Engineer: The target is a GIY-YIG nuclease family protein from the Pseudomonas aeruginosa group.

Target sequence: MNYGFIYCLENRAFPGIYKVGMTERSPSTRCDELSSSTSIPHPFEILFYMEVESARTVEAMAFSLFDAVRVNASREFFKLDPIELYESLKQYAMTDYVSPDFLLMQHRKVDEVSA

Starting nanobody, numbered sequentially along the chain: EVQLVESGGGLVQPGGSLTLSCAASGFIFNIVVNAWYRQAPGKKRELVAGIFTDGDTFYMDSVKGRFTISRDNAKNSVYLQMNSLRAEDTAVYYCATLYIDDDQLNAVWGQGTLVTVSS

In silico complex, binder last:
Amino acid sequence: MNYGFIYCLENRAFPGIYKVGMTERSPSTRCDELSSSTSIPHPFEILFYMEVESARTVEAMAFSLFDAVRVNASREFFKLDPIELYESLKQYAMTDYVSPDFLLMQHRKVDEVSA
Amino acid sequence: EVQLVESGGGLVQPGGSLTLSCAASGFIFNIVVNAWYRQAPGKKRELVAGIFTDGDTFYMDSVKGRFTISRDNAKNSVYLQMNSLRAEDTAVYYCATLYIDDDQLNAVWGQGTLVTVSS
Repeated sequence: MNYGFIYCLENRAFPGIYKVGMTERSPSTRCDELSSSTSIPHPFEILFYMEVESARTVEAMAFSLFDAVRVNASREFFKLDPIELYESLKQYAMTDYVSPDFLLMQHRKVDEVSA
Repeated sequence: EVQLVESGGGLVQPGGSLTLSCAASGFIFNIVVNAWYRQAPGKKRELVAGIFTDGDTFYMDSVKGRFTISRDNAKNSVYLQMNSLRAEDTAVYYCATLYIDDDQLNAVWGQGTLVTVSS
């Protein structure tokens, strides 16, 4: 078992495109590393992450499910609905974290369906 | 190499209009966004507007309805139409090309063009 985290990161430079990946370390540490290596003036921000028993397997499943919305030549950038990603993966989550911004997205989506 | 050159800045009265242009030379693989940023004196550079390769656009809240970003791929140029200008829009405006290389975000920046909105 490779316990770890699958994460979804956003960046203000491209609304609607998300970086999806896994780490066996802290998602916060991984996010900071990615933010310090970018040449744009915006850090990556965590939208959500999930602790899972098989992080590499869950990541591969996510990449397969959303392959059609992958940004061109990238491996880990997707033009997707992060709520759909979350819902697709939540059955594998032992624990999760969702950001305040993601909670607002979830509430907005529920309101649109109810209206 | 890739260079971005902004033009169209100047002095304008409140309520006026300007069109900024950004001409690109050279070649970048895997462009994601063409964007305009601005930096007012003593402030951080902030995102103003962007346009994705598929044509979708986005704007900061304070400029929505007043500014329009567009792109002419044949001329390798990006434009920012600025209407109903306010004193708070005074800044150096930079165009940027955001791209993915080695699965990381990268940017190419222009040198900037000054927009002054003053009575």

Analyst: All structures and binding changes here are computational predictions, not experimental observations.

Engineer: How does a nanobody with V32A in CDR1 and F52I and F58L in CDR2 fare against the starting design?

Analyst: It is predicted to fare about equally, so the start remains the parent sequence. Binder A32 loses target V71, I52 keeps target P15 but gives up F14 and I17, and L58 still rests on P15. The salt bridge from binder D56 to target K79 also goes. The contacts don't explain why these losses cost so little.

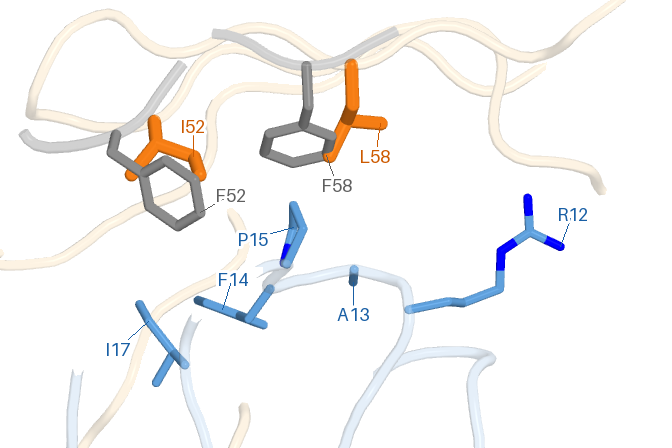
F52I and F58L near target F14, P15 and I17, with old side chains gray, new ones orange and target residues blue. These views use one predicted model apiece and draw its polar contacts as dashes; a bond that most other predictions lack is treated as absent in the text.

Engineer: With N30L in CDR1 and D103Y in CDR3, does the nanobody hold on as well as before?

Analyst: No, its predicted hold is far weaker. In the parent sequence, binder N30 grazes target N72 and A73, while D103 hydrogen-bonds to target K19, R75 and E76. The mutant cannot be placed reliably, so its contacts are unknown and neither mutation can be singled out.

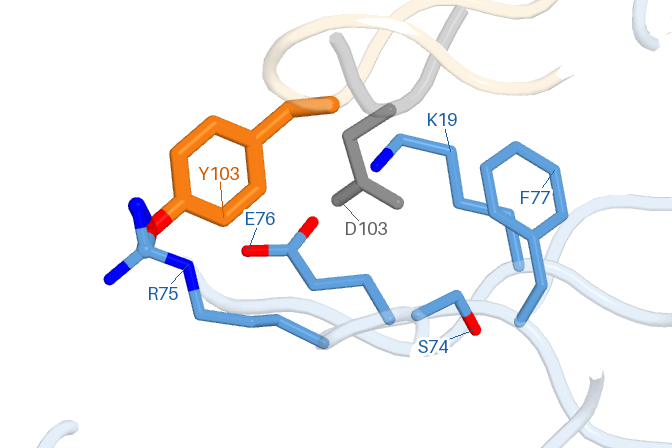
D103Y beside target K19, R75 and E76.

Engineer: Does the mutant with V32F in CDR1 and A107T in CDR3 bind less well than the parent sequence?

Analyst: Yes, far less well in the prediction, with no dependable bound structure. Binder V32 normally lies against target V71, and the A107 backbone hydrogen-bonds to target S39. Either larger side chain might crowd its site, but that is only an inference.

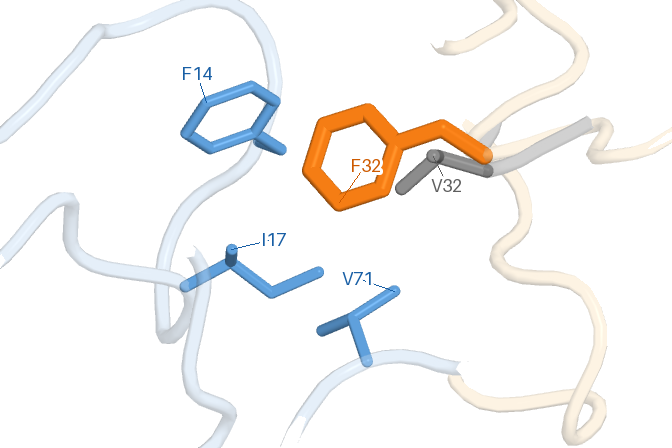
V32F, overlaid on the parent sequence's pose, near target F14, I17 and V71.

Engineer: True or false: the CDR3 mutant D103T binds less tightly than the parent sequence.

Analyst: False; predicted binding is roughly equal, and the mutation is not kept. Threonine retains the backbone hydrogen bond to target K19 and removes a negative charge beside target E76. It touches target R75 and E76 but no longer hydrogen-bonds to their backbone. Less repulsion may offset the lost bonds.

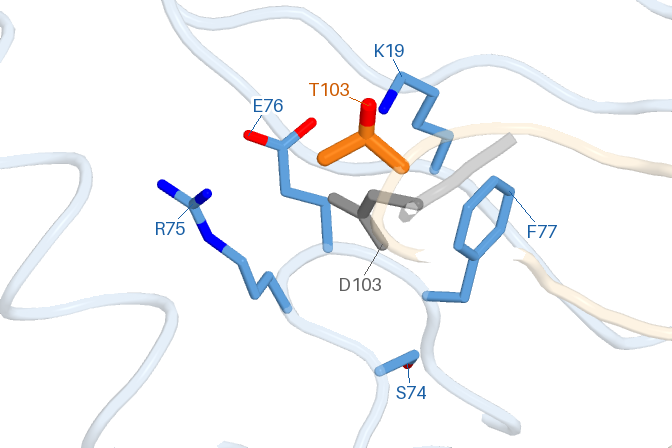
D103T with target K19, R75 and E76.

Engineer: Would F52L in CDR2 strengthen the nanobody's grip?

Analyst: Yes, it strengthens predicted binding, and this mutant becomes the parent sequence. Phenylalanine spans target F14, P15 and I17, whereas leucine settles against F14. Binder N106 also loses its hydrogen bond to target S39. Leucine may fit this hydrophobic patch more comfortably, though the contacts alone don't account for the gain.

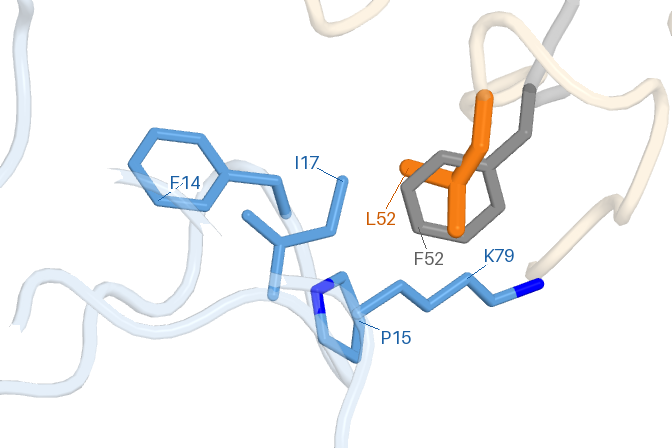
F52L among target F14, P15, I17 and K79.

Engineer: I31V in CDR1 with F58Y in CDR2 would impair recognition of the target. True?

Analyst: Not true; recognition is predicted to improve, and both mutations join F52L in the parent sequence. Binder Y58 keeps the ring contact with target P15 and adds a hydrogen bond to the target A13 backbone. Binder position 31 loses its backbone bond to target N72. The tyrosine hydroxyl is a plausible benefit, but neither mutation is tested alone.

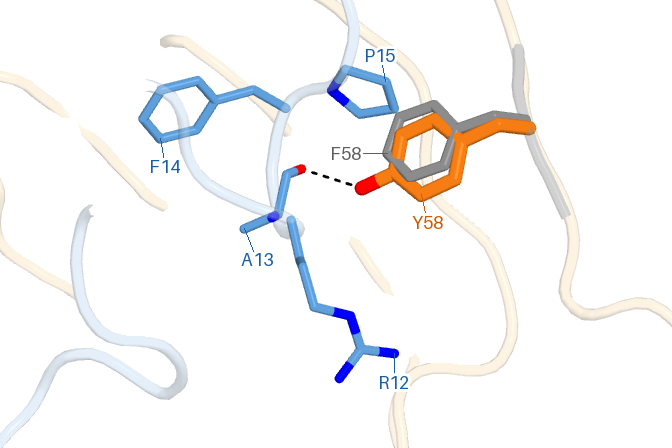
F58Y next to target A13, F14 and P15.

Engineer: How does L52D in CDR2 with A107G in CDR3 compare with the parent sequence?

Analyst: It is predicted to fare far worse. Binder L52, now resting on target F14 and I17, exchanges that packing for a salt bridge to target K79. G107 loses alanine's packing and backbone hydrogen bond with target S39. A charge beside a hydrophobic patch and a floppier CDR3 could each outweigh the new bridge.

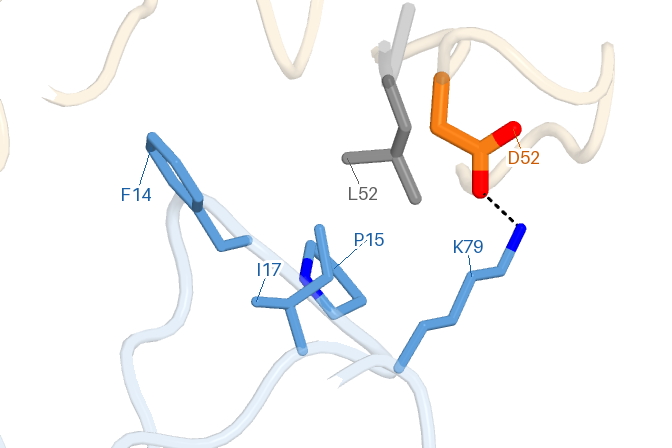
L52D near target F14, I17 and K79.

Engineer: Does the CDR2 mutant with D54P and Y58D still hold the target as well?

Analyst: No, it is expected to hold on less well. Binder P54 gives up the salt bridge to target K79. D58 forms one with target R12 but loses tyrosine's contacts with target A13 and P15. Binder V32 and L52 also leave target F14, so the new charge pair apparently cannot cover the losses.

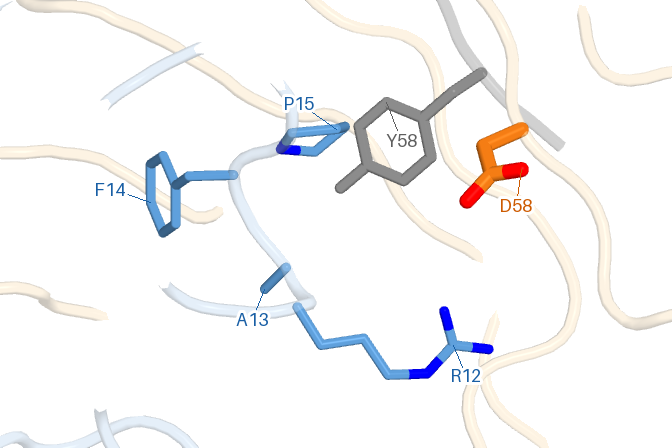
Y58D beside target R12, A13 and P15.

Engineer: Does the CDR3 mutant L98F bind less well than the parent sequence?

Analyst: No, it is modelled to bind about as well, and the parent sequence keeps leucine. Binder L98 touches target F14 and P41, while phenylalanine reaches target A13, I40 and P41. Elsewhere, binder V31 gains a backbone hydrogen bond to target N72 and binder W109 loses its bond to target S39. It looks like an even exchange.

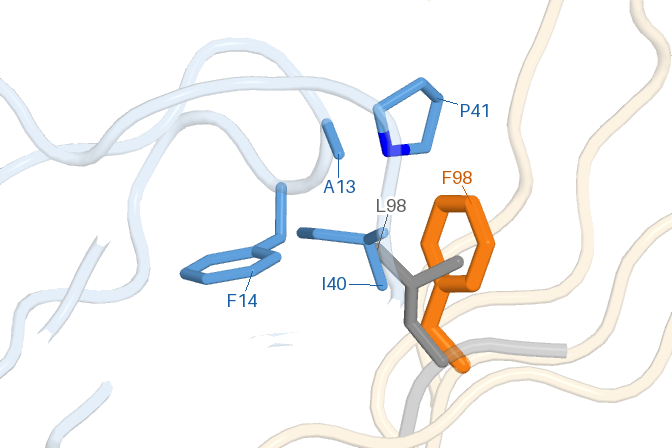
L98F among target A13, F14, I40 and P41.

Engineer: True or false: V33R in CDR1, with D103H and A107F in CDR3, loosens binding.

Analyst: True, computed binding is far weaker, and no trustworthy placement emerges. In the parent sequence, binder V33 touches target F14, D103 lies near target E76, and A107 sits against target S39. Arginine may be too large and polar for its site, or phenylalanine too bulky, but the effects cannot be separated.

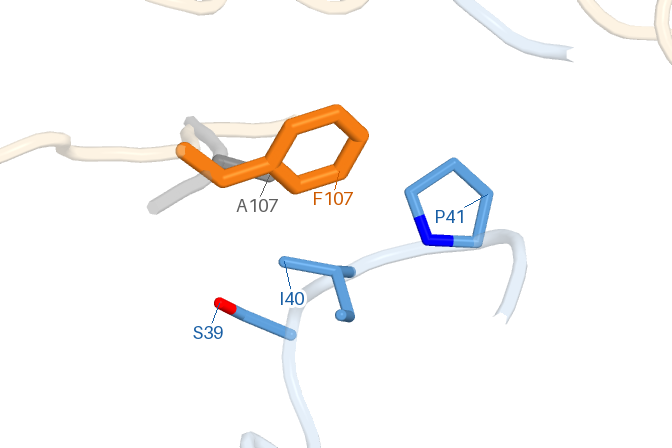
A107F, overlaid on the parent sequence's pose, with target S39, I40 and P41.

Engineer: Would Y58W in CDR2 strengthen the grip?

Analyst: No, it greatly weakens the predicted grip. Tryptophan touches target A13 and P15 but lacks tyrosine's hydrogen bond to the A13 backbone. Binder V33 and L52 lose target F14, and binder V32 loses target I17. This mutation stands alone, so it accounts for the drop, probably because the larger ring both forfeits the bond and displaces neighbouring packing.

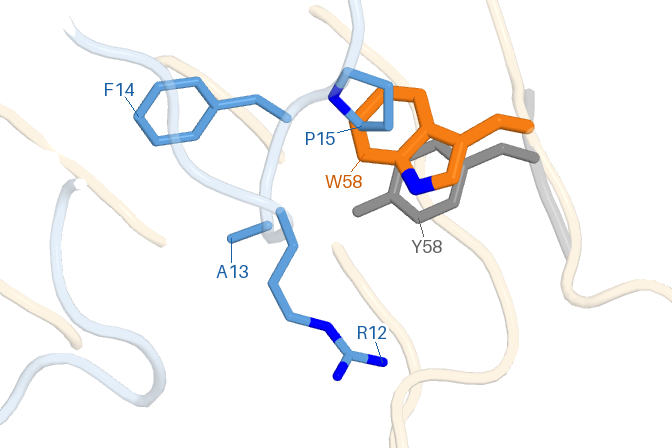
Y58W next to target A13, F14 and P15.

Engineer: V33A in CDR1, with Q104E and N106G in CDR3, would impair recognition. True?

Analyst: True, recognition is predicted to suffer. Binder A33 no longer reaches target F14, E104 loses a faint contact with target L34, and G106 skims target S39 and I40 as asparagine does. Binder V32, L52 and L98 each lose some packing too. Thinner hydrophobic coverage may matter, as may the added charge or flexibility.

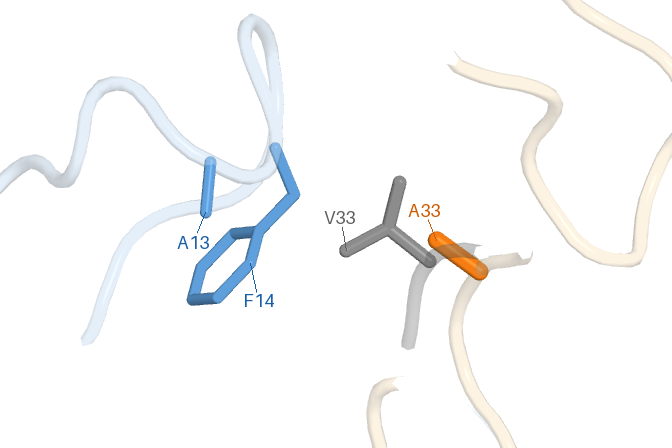
V33A near target A13 and F14.

Engineer: How does the mutant with N30Q, D56P and L98I, one in each CDR, fare?

Analyst: Far worse than the parent sequence, by prediction. Binder Q30 keeps the contact with target N72, but P56 loses the salt bridge to target K79. I98 leaves target F14 and P41 and only brushes A13. The missing bridge, proline's rigid backbone and isoleucine's different branching are all possible causes.

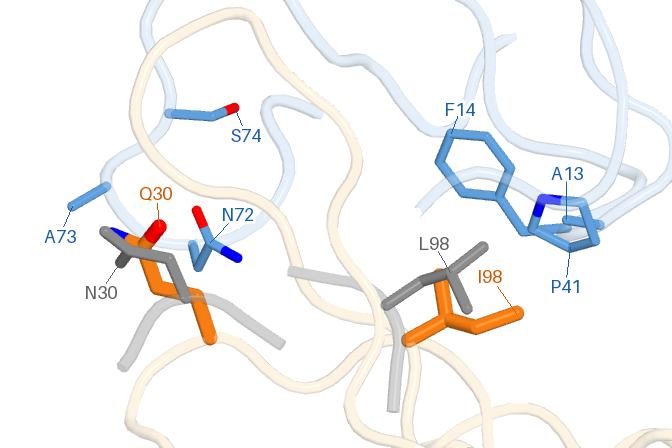
L98I and N30Q with target A13, F14, P41 and N72.

Engineer: With V32L and V33A in CDR1 and L98F in CDR3, does the nanobody hold on as well as before?

Analyst: Yes, and even better in the prediction, so all three enter the parent sequence. Binder position 32 shifts from target F14 and I17 to F14, V71 and F77. A33 retains only a light touch on target A13 and F14, and position 98 moves from target F14 and P41 to A13 and I40. Binder V31 regains its backbone bond to target N72. Since L98F alone is neutral, the longer reach of L32 is an appealing explanation, but the three may work together.

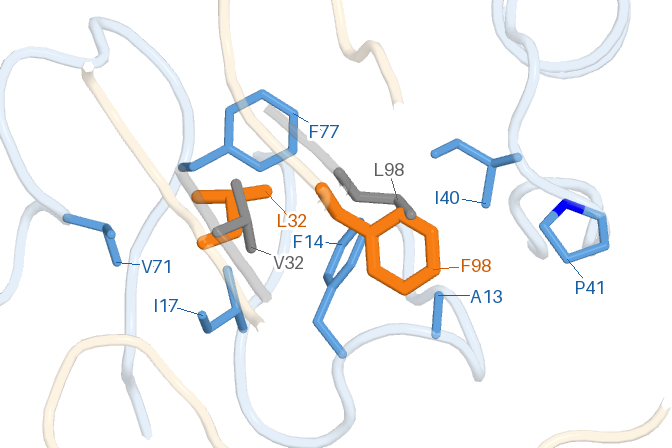
V32L and L98F among target A13, F14, I40, V71 and F77.

Engineer: Does the mutant with V31L and L32I in CDR1 and D103Y in CDR3 bind less well?

Analyst: Yes, it is predicted to bind less well. Binder L31 keeps the backbone bond to target N72, I32 still meets target F14, V71 and F77, and Y103 leans on target R75, which aspartate only grazes. These contacts don't explain the decline. D103Y also appears in an earlier weaker mutant, but never alone.

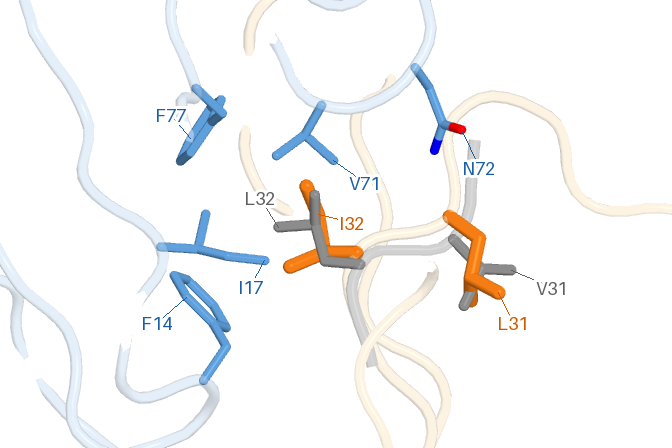
L32I and V31L near target F14, V71, N72 and F77.

Engineer: True or false: the mutant with L32V in CDR1 and F98I in CDR3 binds less tightly than the parent sequence.

Analyst: True, it is modelled to bind far less tightly. Binder V32 keeps target V71 but falls short of F14 and F77, while I98 touches target A13 and I40 as phenylalanine does. With a small alanine already at binder position 33, shrinking both side chains may leave the interface underfilled.

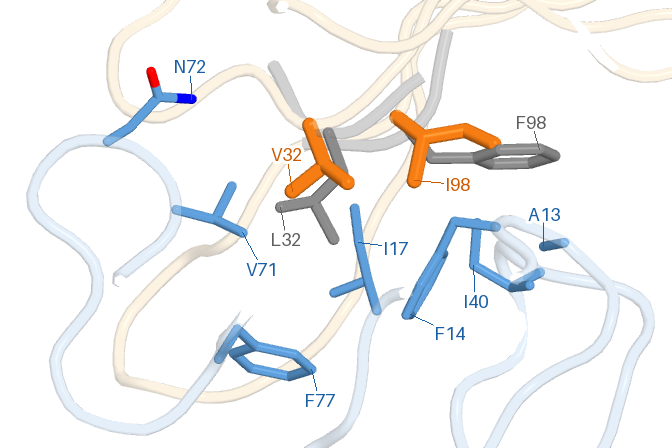
L32V and F98I with target A13, F14, I40, V71 and F77.

Engineer: Which design is best overall?

Analyst: The one carrying I31V, V32L, V33A, F52L, F58Y and L98F. It is predicted to bind far better than the start, with a confidently modelled interface.

Its sequence: EVQLVESGGGLVQPGGSLTLSCAASGFIFNVLANAWYRQAPGKKRELVAGILTDGDTYYMDSVKGRFTISRDNAKNSVYLQMNSLRAEDTAVYYCATFYIDDDQLNAVWGQGTLVTVSS

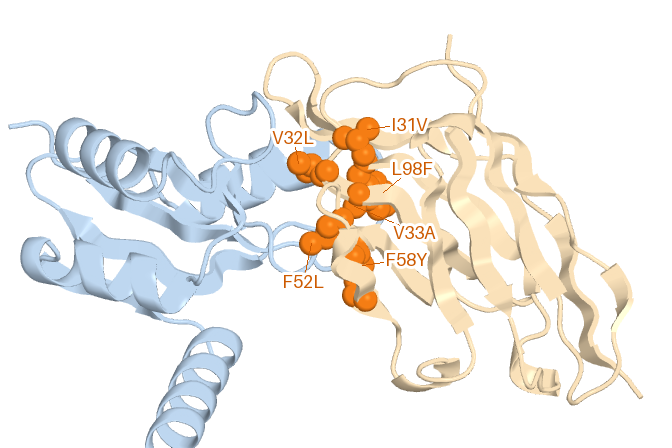
The whole final complex, with the target pale blue, the binder pale orange and side chains that differ from the start as orange spheres.

Engineer: What does this target want from a binder?

Analyst: The predictions favor well-fitted hydrophobic side chains around target F14, on a site made mostly of loops. Binder L32 spans target F14, V71 and F77, L52 covers F14 and I17, and L105 meets F14, I40 and F44. Binder I100 rests on target F77, and binder F98, favored alongside L32 and A33, covers target A13 and I40.

Polar contacts complete the interface. Binder Y58 offers a ring to target P15 and a hydrogen bond to the A13 backbone, while binder D54 and D56 pair with target K79. The backbones of binder V31 and A107 bond to target N72 and S39, respectively. Framework Y37 and W109 both touch target P41 and hydrogen-bond to its neighbours H42 and S39.

The predictions most clearly disfavor tryptophan at binder position 58. With less certainty, because the mutations come in groups, they also argue against aspartate at 52 or 58, arginine at 33, proline at 54 or 56, phenylalanine at 32, isoleucine at 98, aromatic rings at 103, and replacing the small alanine at 107.